Engineer: The target is the DNA-binding transcriptional regulator Cro from Aeromonas, and the binder is an antibody Fv. Here are the sequences, with residues numbered sequentially along each chain.

Target: MRIEDPINYFGSATKAAAAIGYAKVCFGYWRNKNNGIVSERAAMRFVEVTNGALELGIEDYSVQPKQEERKQAA

Starting heavy-chain and light-chain: VH: EVKLEESGGGLVQPGGSMKLSCVASGITFSKSYMSWVRQSPEKGLEWVAEIDNEAEDYATHYAASVKGRFTISRDDSKSSVYLQMNNLRPEDTGIYYCTTKEYNPNLKTYWGQGTSLTVSS VL: DIVLTQSPASLAVSLGQRATISCRASESVITGDFNALNWFQQRPGQPPKLLIYAASDLASGVPARFSGSGSGTDFSLNIHPMEEDDTAMYFCQQEKTDTITFGGGTKLEIK

How does this first template sit on the target?

Analyst: In the model, both chains cover a stretch of the target from G11 to R41, mostly helical and rich in lysine and arginine. Heavy-chain E50 and D52 in CDR-H2 form salt bridges with target K24, D57 forms one with K15, and E56 hydrogen-bonds around S12 to T14. Heavy-chain Y103 in CDR-H3 lies against G28 and R31. On the light-chain, T31 and F34 in CDR-L1 cover A23, C26, Y29, W30 and K33, while D57 in CDR-L2 pairs with K33. None of this is measured: the poses are modelled, and every change in binding we discuss is read from how a structure prediction model scores the interface of each variant.

Engineer: The first step makes three light-chain substitutions: D to Q at position 33, Y to R at position 53 and A to V at position 54. In the template, D33 (CDR-L1) hydrogen-bonds to target S39, Y53 (framework) packs against Y29 and K33, and A54 (CDR-L2) touches Y29. How would this change the interaction with the target?

Analyst: It would weaken it, according to the prediction, so the template stays as it is. Q33 makes only slight contact with S39 and R41, R53 has no lasting contact, and V54 still meets Y29. A likely contributor is R53, whose positive charge suits a neighbourhood containing K33 poorly.

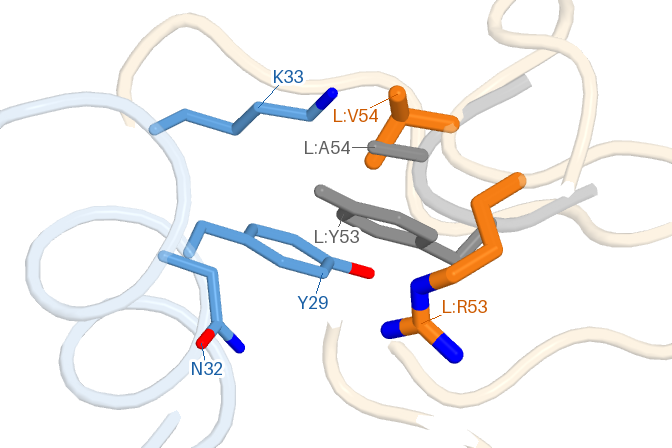
Light-chain Y53R and A54V near target Y29, N32 and K33, with the old side chains in gray, the new ones in orange and the target's residues in blue. Dashes in these pictures mark polar contacts in a single prediction; some don't hold up in repeat predictions, and the text doesn't count them.

Engineer: The next step also stays on the light-chain: D to S at position 33, Y to L at position 53 and K to D at position 96. D33 and Y53 have the contacts just described, and K96 (CDR-L3) only grazes target A23. Does this affect how the binder binds the target?

Analyst: It seems to: predicted binding weakens, and the template is unchanged. S33 loses the hydrogen bond to S39, L53 keeps Y29 but not K33, and D96 grazes A23 as K96 did. The smaller, non-aromatic L53 probably covers less surface, though three changes came together and none can be singled out.

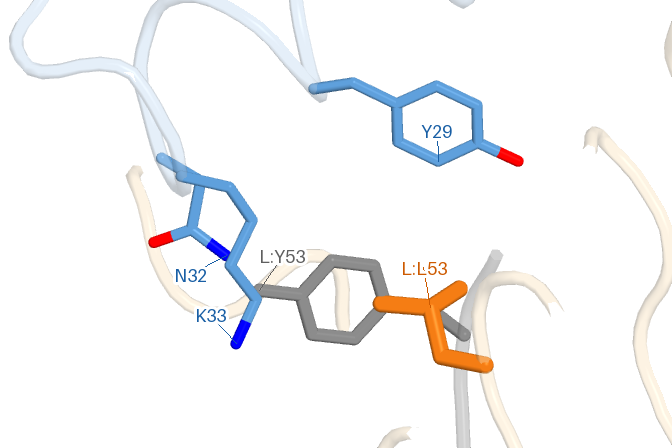
Light-chain Y53L near target Y29, N32 and K33.

Engineer: Now one substitution on each chain: heavy-chain Y to E at position 103 and light-chain E to M at position 95. Y103 packs on target G28 and R31; E95 (CDR-L3) touches V25 and hydrogen-bonds to Y29. Should I expect a boost?

Analyst: No, expect little or no change in predicted binding; the template stays. E103 finds no steady partner, and M95 keeps V25 but cannot replace the hydrogen bond to Y29. New contacts elsewhere, including a light-chain N38 hydrogen bond to Y29, may offset those losses.

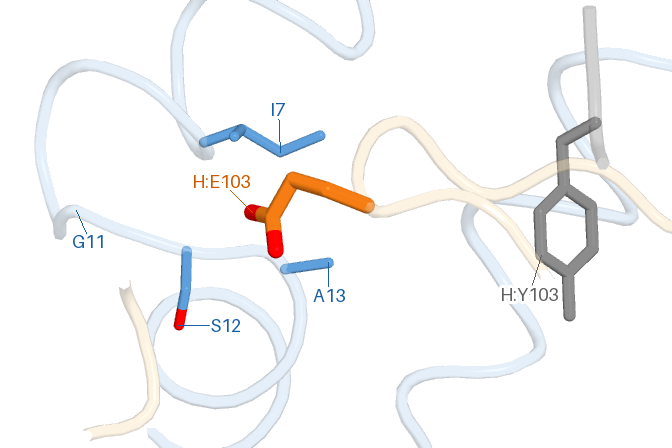
Heavy-chain Y103E, with the old binder laid onto the new pose, near target I7, G11, S12 and A13.

Engineer: This step combines heavy-chain Y to D at position 103, heavy-chain P to N at position 105 and light-chain F to M at position 34. Y103 packs on target G28 and R31, P105 (CDR-H3) grazes N32, and F34 packs on C26, Y29, W30 and K33. Could you give me your best estimate: stronger, weaker or preserved?

Analyst: Stronger, by this estimate, so all three substitutions carry into the template. D103 only skims R31, N105 hydrogen-bonds to N32, and M34 packs on V25, C26 and Y29. The polar N105 side chain facing a polar N32 is a plausible help, but the gain belongs to the trio.

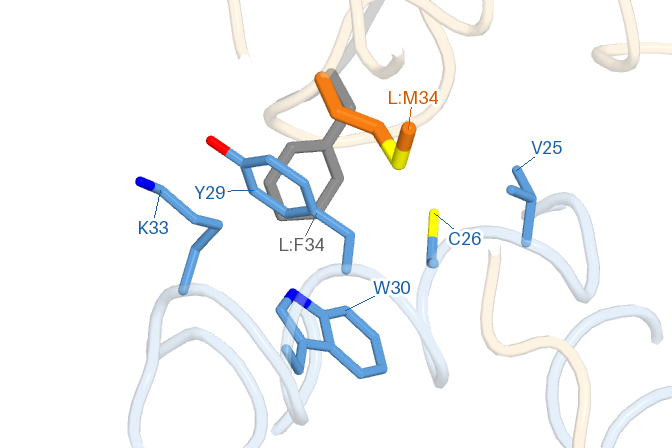
Light-chain F34M near target V25, C26, Y29, W30 and K33.

Engineer: On that new template, the heavy-chain takes N to S at position 53 and L to D at position 107. N53 (CDR-H2) has no steady target contact, while L107 (CDR-H3) packs on target N32. Is binding compromised?

Analyst: Yes, the prediction has it compromised, and the template holds. S53 is as idle as N53 was, and D107 hardly reaches N32. Swapping a greasy side chain for a shorter, charged one probably costs packing there.

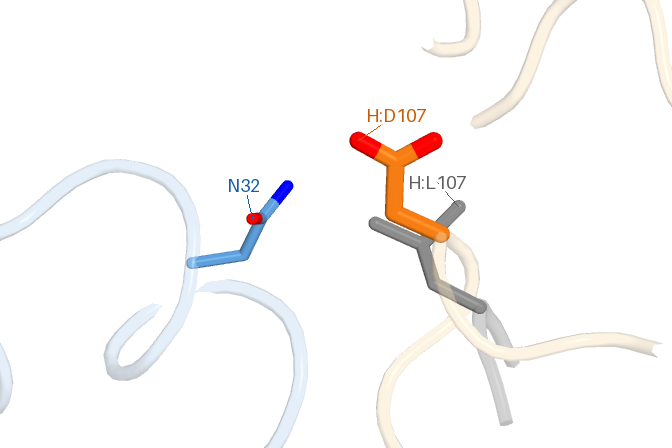
Heavy-chain L107D near target N32.

Engineer: Next come heavy-chain E to Y at position 50, heavy-chain N to R at position 106 and light-chain D to Y at position 33. E50 forms a salt bridge with target K24, N106 (CDR-H3) grazes V25 and N32, and D33 hydrogen-bonds to S39. Does binding get worse or better?

Analyst: Much worse, most likely, so the template is kept. The model no longer settles on a trustworthy placement, so new contacts can't be read. Losing the negative charge opposite K24 may contribute, but that is only one of three changes.

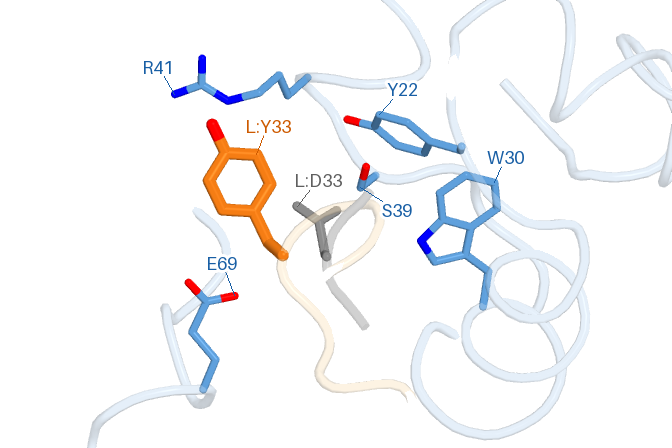
Light-chain D33Y near target Y22, W30, S39, R41 and E69.

Engineer: Heavy-chain L to D at position 107 returns, now with light-chain K to L at position 96. L107 packs on target N32, and K96 grazes A23. How would the pair change the interaction?

Analyst: It would weaken it, by prediction, and neither substitution is kept. D107 again only grazes N32, and L96 sits much as K96 did. The lost packing at position 107 is the likelier cause, since it recurs here with a different partner.

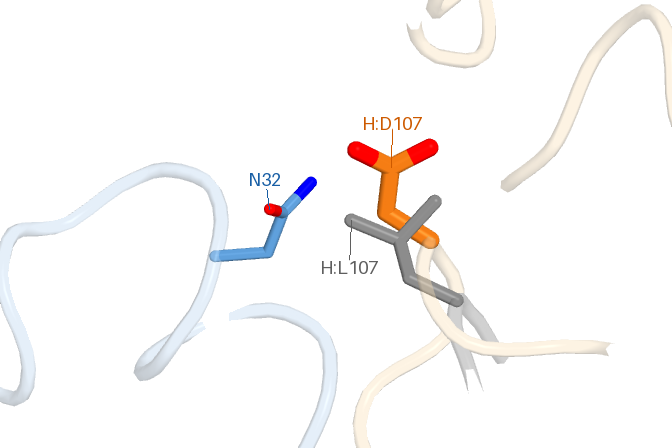
Heavy-chain L107D, this time from the step that also changes light-chain K96, near target N32.

Engineer: Now heavy-chain D to A at position 103, light-chain Y to L at position 53 and light-chain D to N at position 57. D103 skims target R31, Y53 now only grazes N32 and K33, and D57 both packs on K33 and forms a salt bridge with it. Does this affect binding?

Analyst: It seems to: predicted binding weakens by a large margin, and the template stands. A103 and L53 have no steady contacts, and N57 still packs on K33 but without the salt bridge. Losing that charge pairing is a reasonable suspect, though the three effects can't be separated.

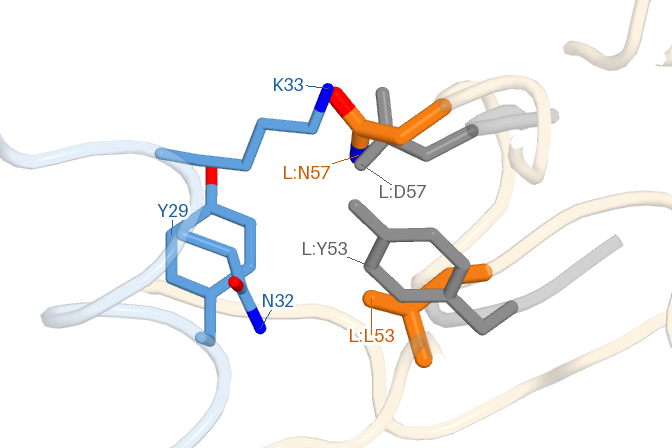
Light-chain D57N and Y53L near target Y29, N32 and K33.

Engineer: This step has heavy-chain N to Y at position 104, light-chain G to N at position 32 and light-chain Y to K at position 53. N104 (CDR-H3) packs on target K24, G32 (CDR-L1) grazes Y22, and Y53 grazes N32 and K33. Should I expect a boost?

Analyst: No, expect a steep predicted decline; the template is unchanged. The binder's placement becomes too uncertain to assign contacts. Bulkier side chains at 104 and 32, plus a lysine near target K33, could all work against the fit.

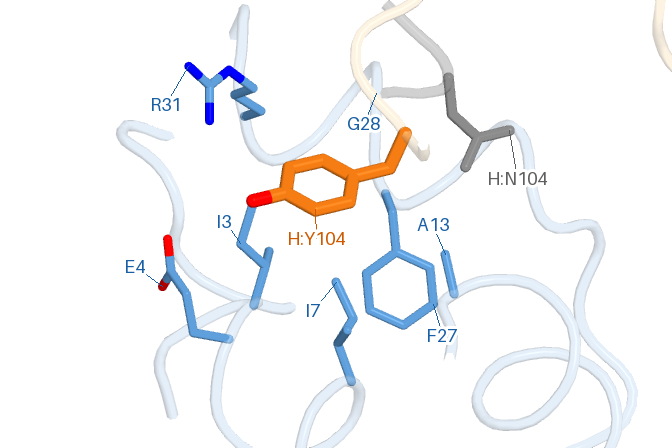
Heavy-chain N104Y near target I3, E4, I7, A13, F27, G28 and R31.

Engineer: Consider heavy-chain L to N at position 107 with light-chain T to E at position 31. L107 packs on target N32; T31 packs on A23 and C26, and its side chain hydrogen-bonds to the backbone of A23. Your best estimate?

Analyst: Much weaker, by this estimate, so neither enters the template. N107 only grazes N32, while E31 keeps T31's contacts and adds Y22. The contacts at 31 therefore don't explain the drop; the loss of a hydrophobic side chain at 107 may account for part of it.

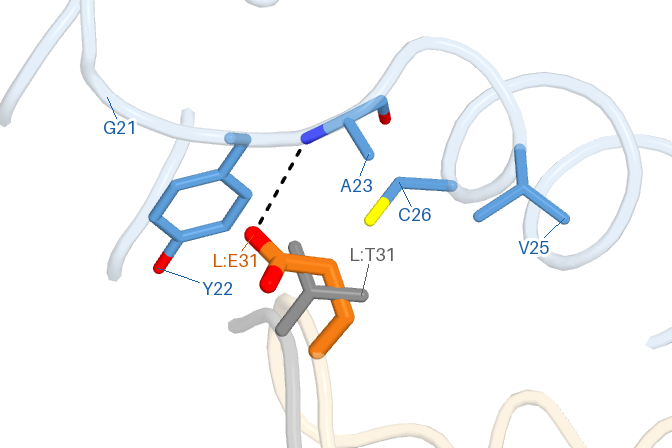
Light-chain T31E near target G21, Y22, A23, V25 and C26.

Engineer: Two light-chain tryptophans now: T to W at position 31 and D to W at position 57. T31 has the A23 and C26 contacts just described, and D57 packs on and pairs with target K33. Does this compromise binding?

Analyst: Yes, severely, by prediction, and the template remains. W31 spreads over Y22, A23, V25, C26 and Y29, yet M34 loses V25 and C26. W57 still packs on K33 but has no charge to pair with it, which probably hurts. More contact is not automatically better.

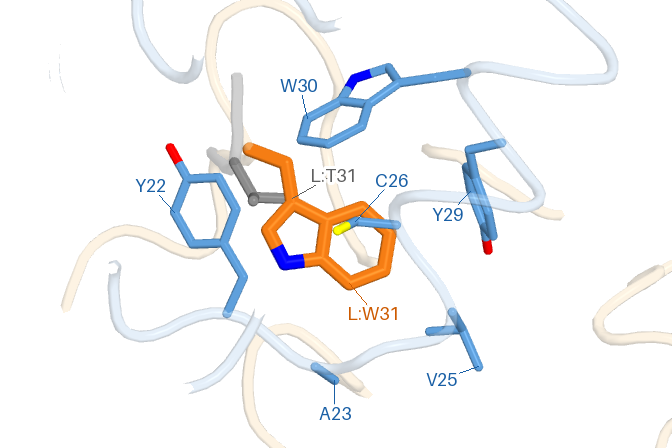
Light-chain T31W, with the old binder laid onto the new pose, near target Y22, A23, V25, C26, Y29 and W30.

Engineer: The heavy-chain now takes A to N at position 55 and L to D at position 107. A55 (CDR-H2) grazes target G11 and S12, and L107 packs on N32. Better or worse?

Analyst: Worse, most likely, so the template is retained. N55 grazes the same two residues, and D107 again loses its packing on N32. Light-chain Y53 and D57 gain contacts with Y29, but these don't rescue the prediction; the charged residue at 107 is the probable weak point.

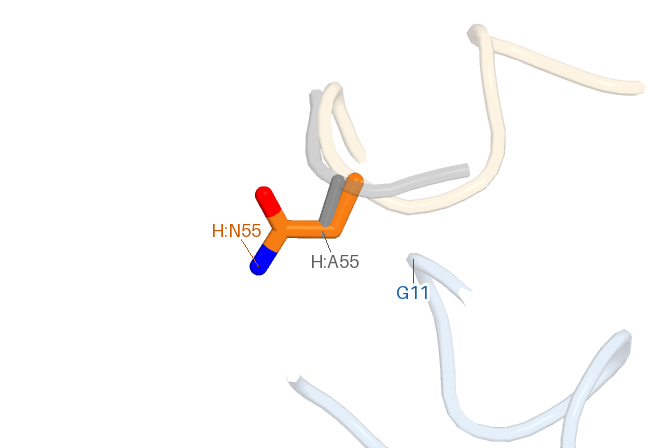
Heavy-chain A55N near target G11.

Engineer: Two CDR-H2 substitutions follow on the heavy-chain: E to G at position 50 and E to R at position 56. E50 pairs with target K24; E56 packs on S12 and T14 and hydrogen-bonds to both, as well as to the backbone of A13 and T14. How would this change the interaction?

Analyst: It would weaken it greatly, the prediction says, and the template stays. No dependable placement emerges, so there are no new contacts to compare. Removing two negative charges and adding a positive one near K15 and K24 plausibly creates a charge mismatch.

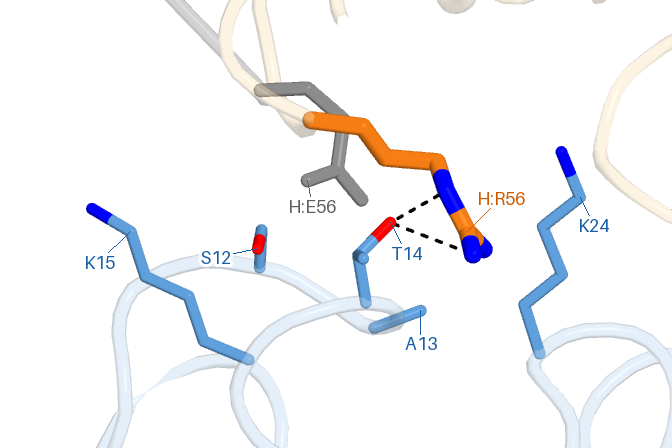
Heavy-chain E56R near target S12, A13, T14, K15 and K24.

Engineer: What about heavy-chain E to P at position 56, with light-chain Y to F at position 53? E56 has the hydrogen bonds just listed, and Y53 grazes target N32 and K33. Does it affect binding?

Analyst: It appears to: predicted binding weakens, and the template is kept. P56 and F53 both lack steady contacts, and the salt bridges from heavy-chain D52 and D57 also disappear. Proline's side chain can't hydrogen-bond as glutamate's does, which likely matters here.

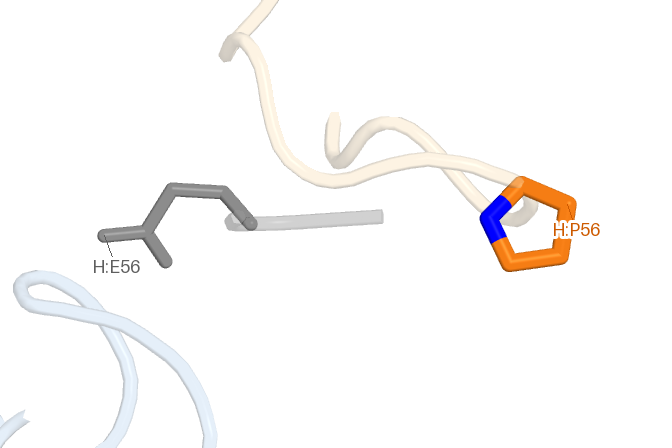
Heavy-chain E56P, with the old binder laid onto the new pose and no target residue close enough to be drawn.

Engineer: On the light-chain, M to F at position 34 restores the original residue, joined by Y to F at position 53. M34 packs on target V25, C26 and Y29; Y53 grazes N32 and K33. Should I expect a boost?

Analyst: No, expect about the same predicted binding, and the template is unchanged. F34 packs on C26, Y29, W30 and K33, and F53 on Y29 and N32. Both replacements stay hydrophobic and sizeable, which probably explains the tolerance.

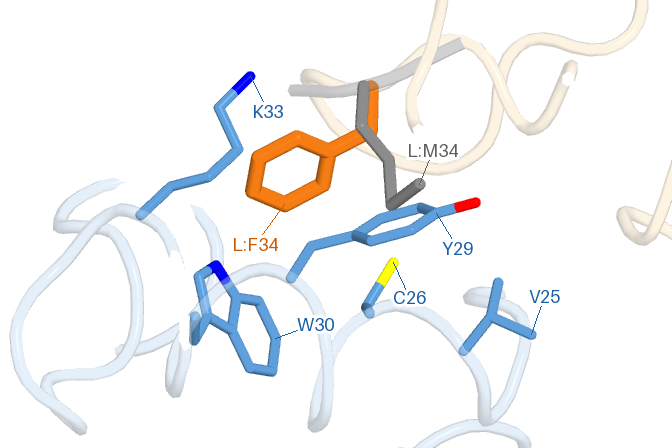
Light-chain M34F near target V25, C26, Y29, W30 and K33.

Engineer: Next, heavy-chain D to L at position 52 and light-chain G to T at position 32. D52 forms a salt bridge with target K24, and G32 grazes Y22. Strengthened, weakened or preserved?

Analyst: Weakened considerably, by this estimate, so the template stands. L52 still packs on K24 but can't pair with its charge, while T32 packs on Y22 and C26. Light-chain D98 forms a new salt bridge with K24, apparently not enough to compensate for the loss of D52's.

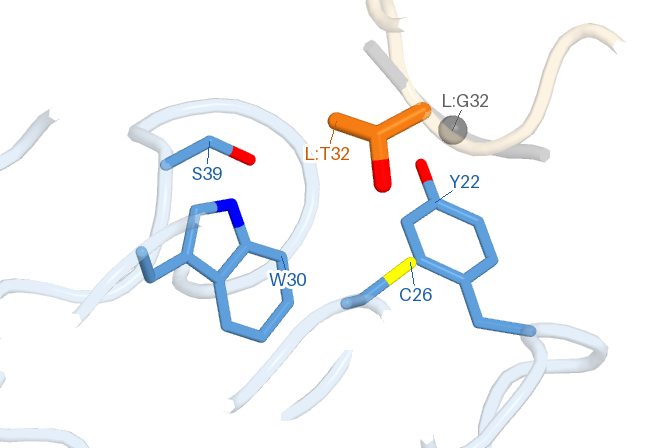
Light-chain G32T near target Y22, C26, W30 and S39.

Engineer: This step pairs heavy-chain Y to L at position 33 with light-chain K to L at position 96. Y33 (CDR-H1) packs on target K24, and K96 grazes A23. Is binding compromised?

Analyst: It isn't; the prediction has it strengthened, and both substitutions join the template. Yet L33 has no steady contact, L96 still only grazes A23, and the E50 salt bridge with K24 is lost along with some E56 contacts at S12. The contacts don't explain this gain, and neither substitution can be credited alone.

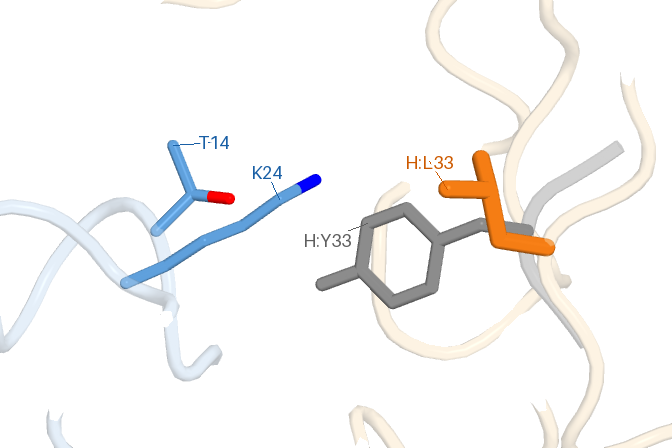
Heavy-chain Y33L near target T14 and K24.

Engineer: Where does that leave the overall best?

Analyst: That last template is the best design. It carries heavy-chain Y33L, Y103D and P105N with light-chain F34M and K96L. Its predicted binding is far better than the start's, though confidence in the modelled interface is only moderate.

Final heavy-chain and light-chain: VH: EVKLEESGGGLVQPGGSMKLSCVASGITFSKSLMSWVRQSPEKGLEWVAEIDNEAEDYATHYAASVKGRFTISRDDSKSSVYLQMNNLRPEDTGIYYCTTKEDNNNLKTYWGQGTSLTVSS VL: DIVLTQSPASLAVSLGQRATISCRASESVITGDMNALNWFQQRPGQPPKLLIYAASDLASGVPARFSGSGSGTDFSLNIHPMEEDDTAMYFCQQELTDTITFGGGTKLEIK

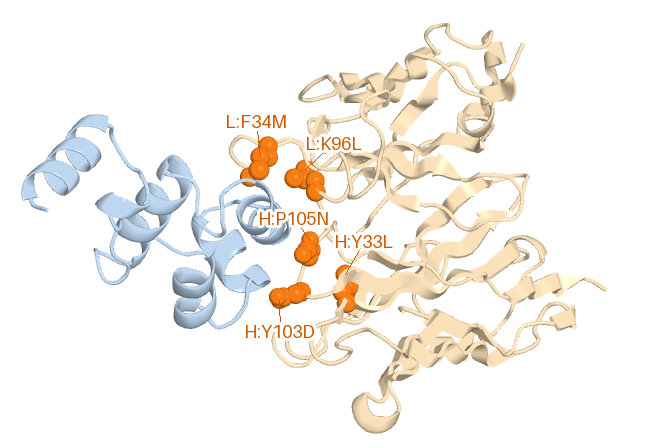
The whole final complex, with the target in pale blue, the binder in pale orange and the side chains that differ from the start as orange spheres.

Engineer: So what does this target want from a binder?

Analyst: The predictions favor acidic side chains facing its basic residues. Heavy-chain D52 pairs with K24, light-chain D57 with K33 and, in the final model, heavy-chain D103 with R31. Replacing D52 or D57 accompanies large declines, always alongside other changes. Heavy-chain E50 is less clear: its replacements fare badly in combination, yet the best design does without its salt bridge.

Heavy-chain 56 favors glutamate, which hydrogen-bonds around A13 and T14; proline and arginine both appear in weaker variants. Heavy-chain 107 favors leucine against N32: aspartate fails with three different partners, and asparagine fares no better in its one trial. Asparagine at 105 suits N32 in the best design.

On the light-chain, position 34 accepts either methionine or phenylalanine against the C26 and Y29 surface. Position 31 favors the small, polar threonine over glutamate or tryptophan, though both were tested with other changes. Position 53 seems best left aromatic: arginine, lysine and leucine appear only in weaker variants, while phenylalanine is tolerated in one pairing. D33 is also worth keeping, with the same caution about combined changes.

What to avoid, then, is positive charge beside the target's lysines, loss of the acids that pair with them, and bulk added merely to gain contact.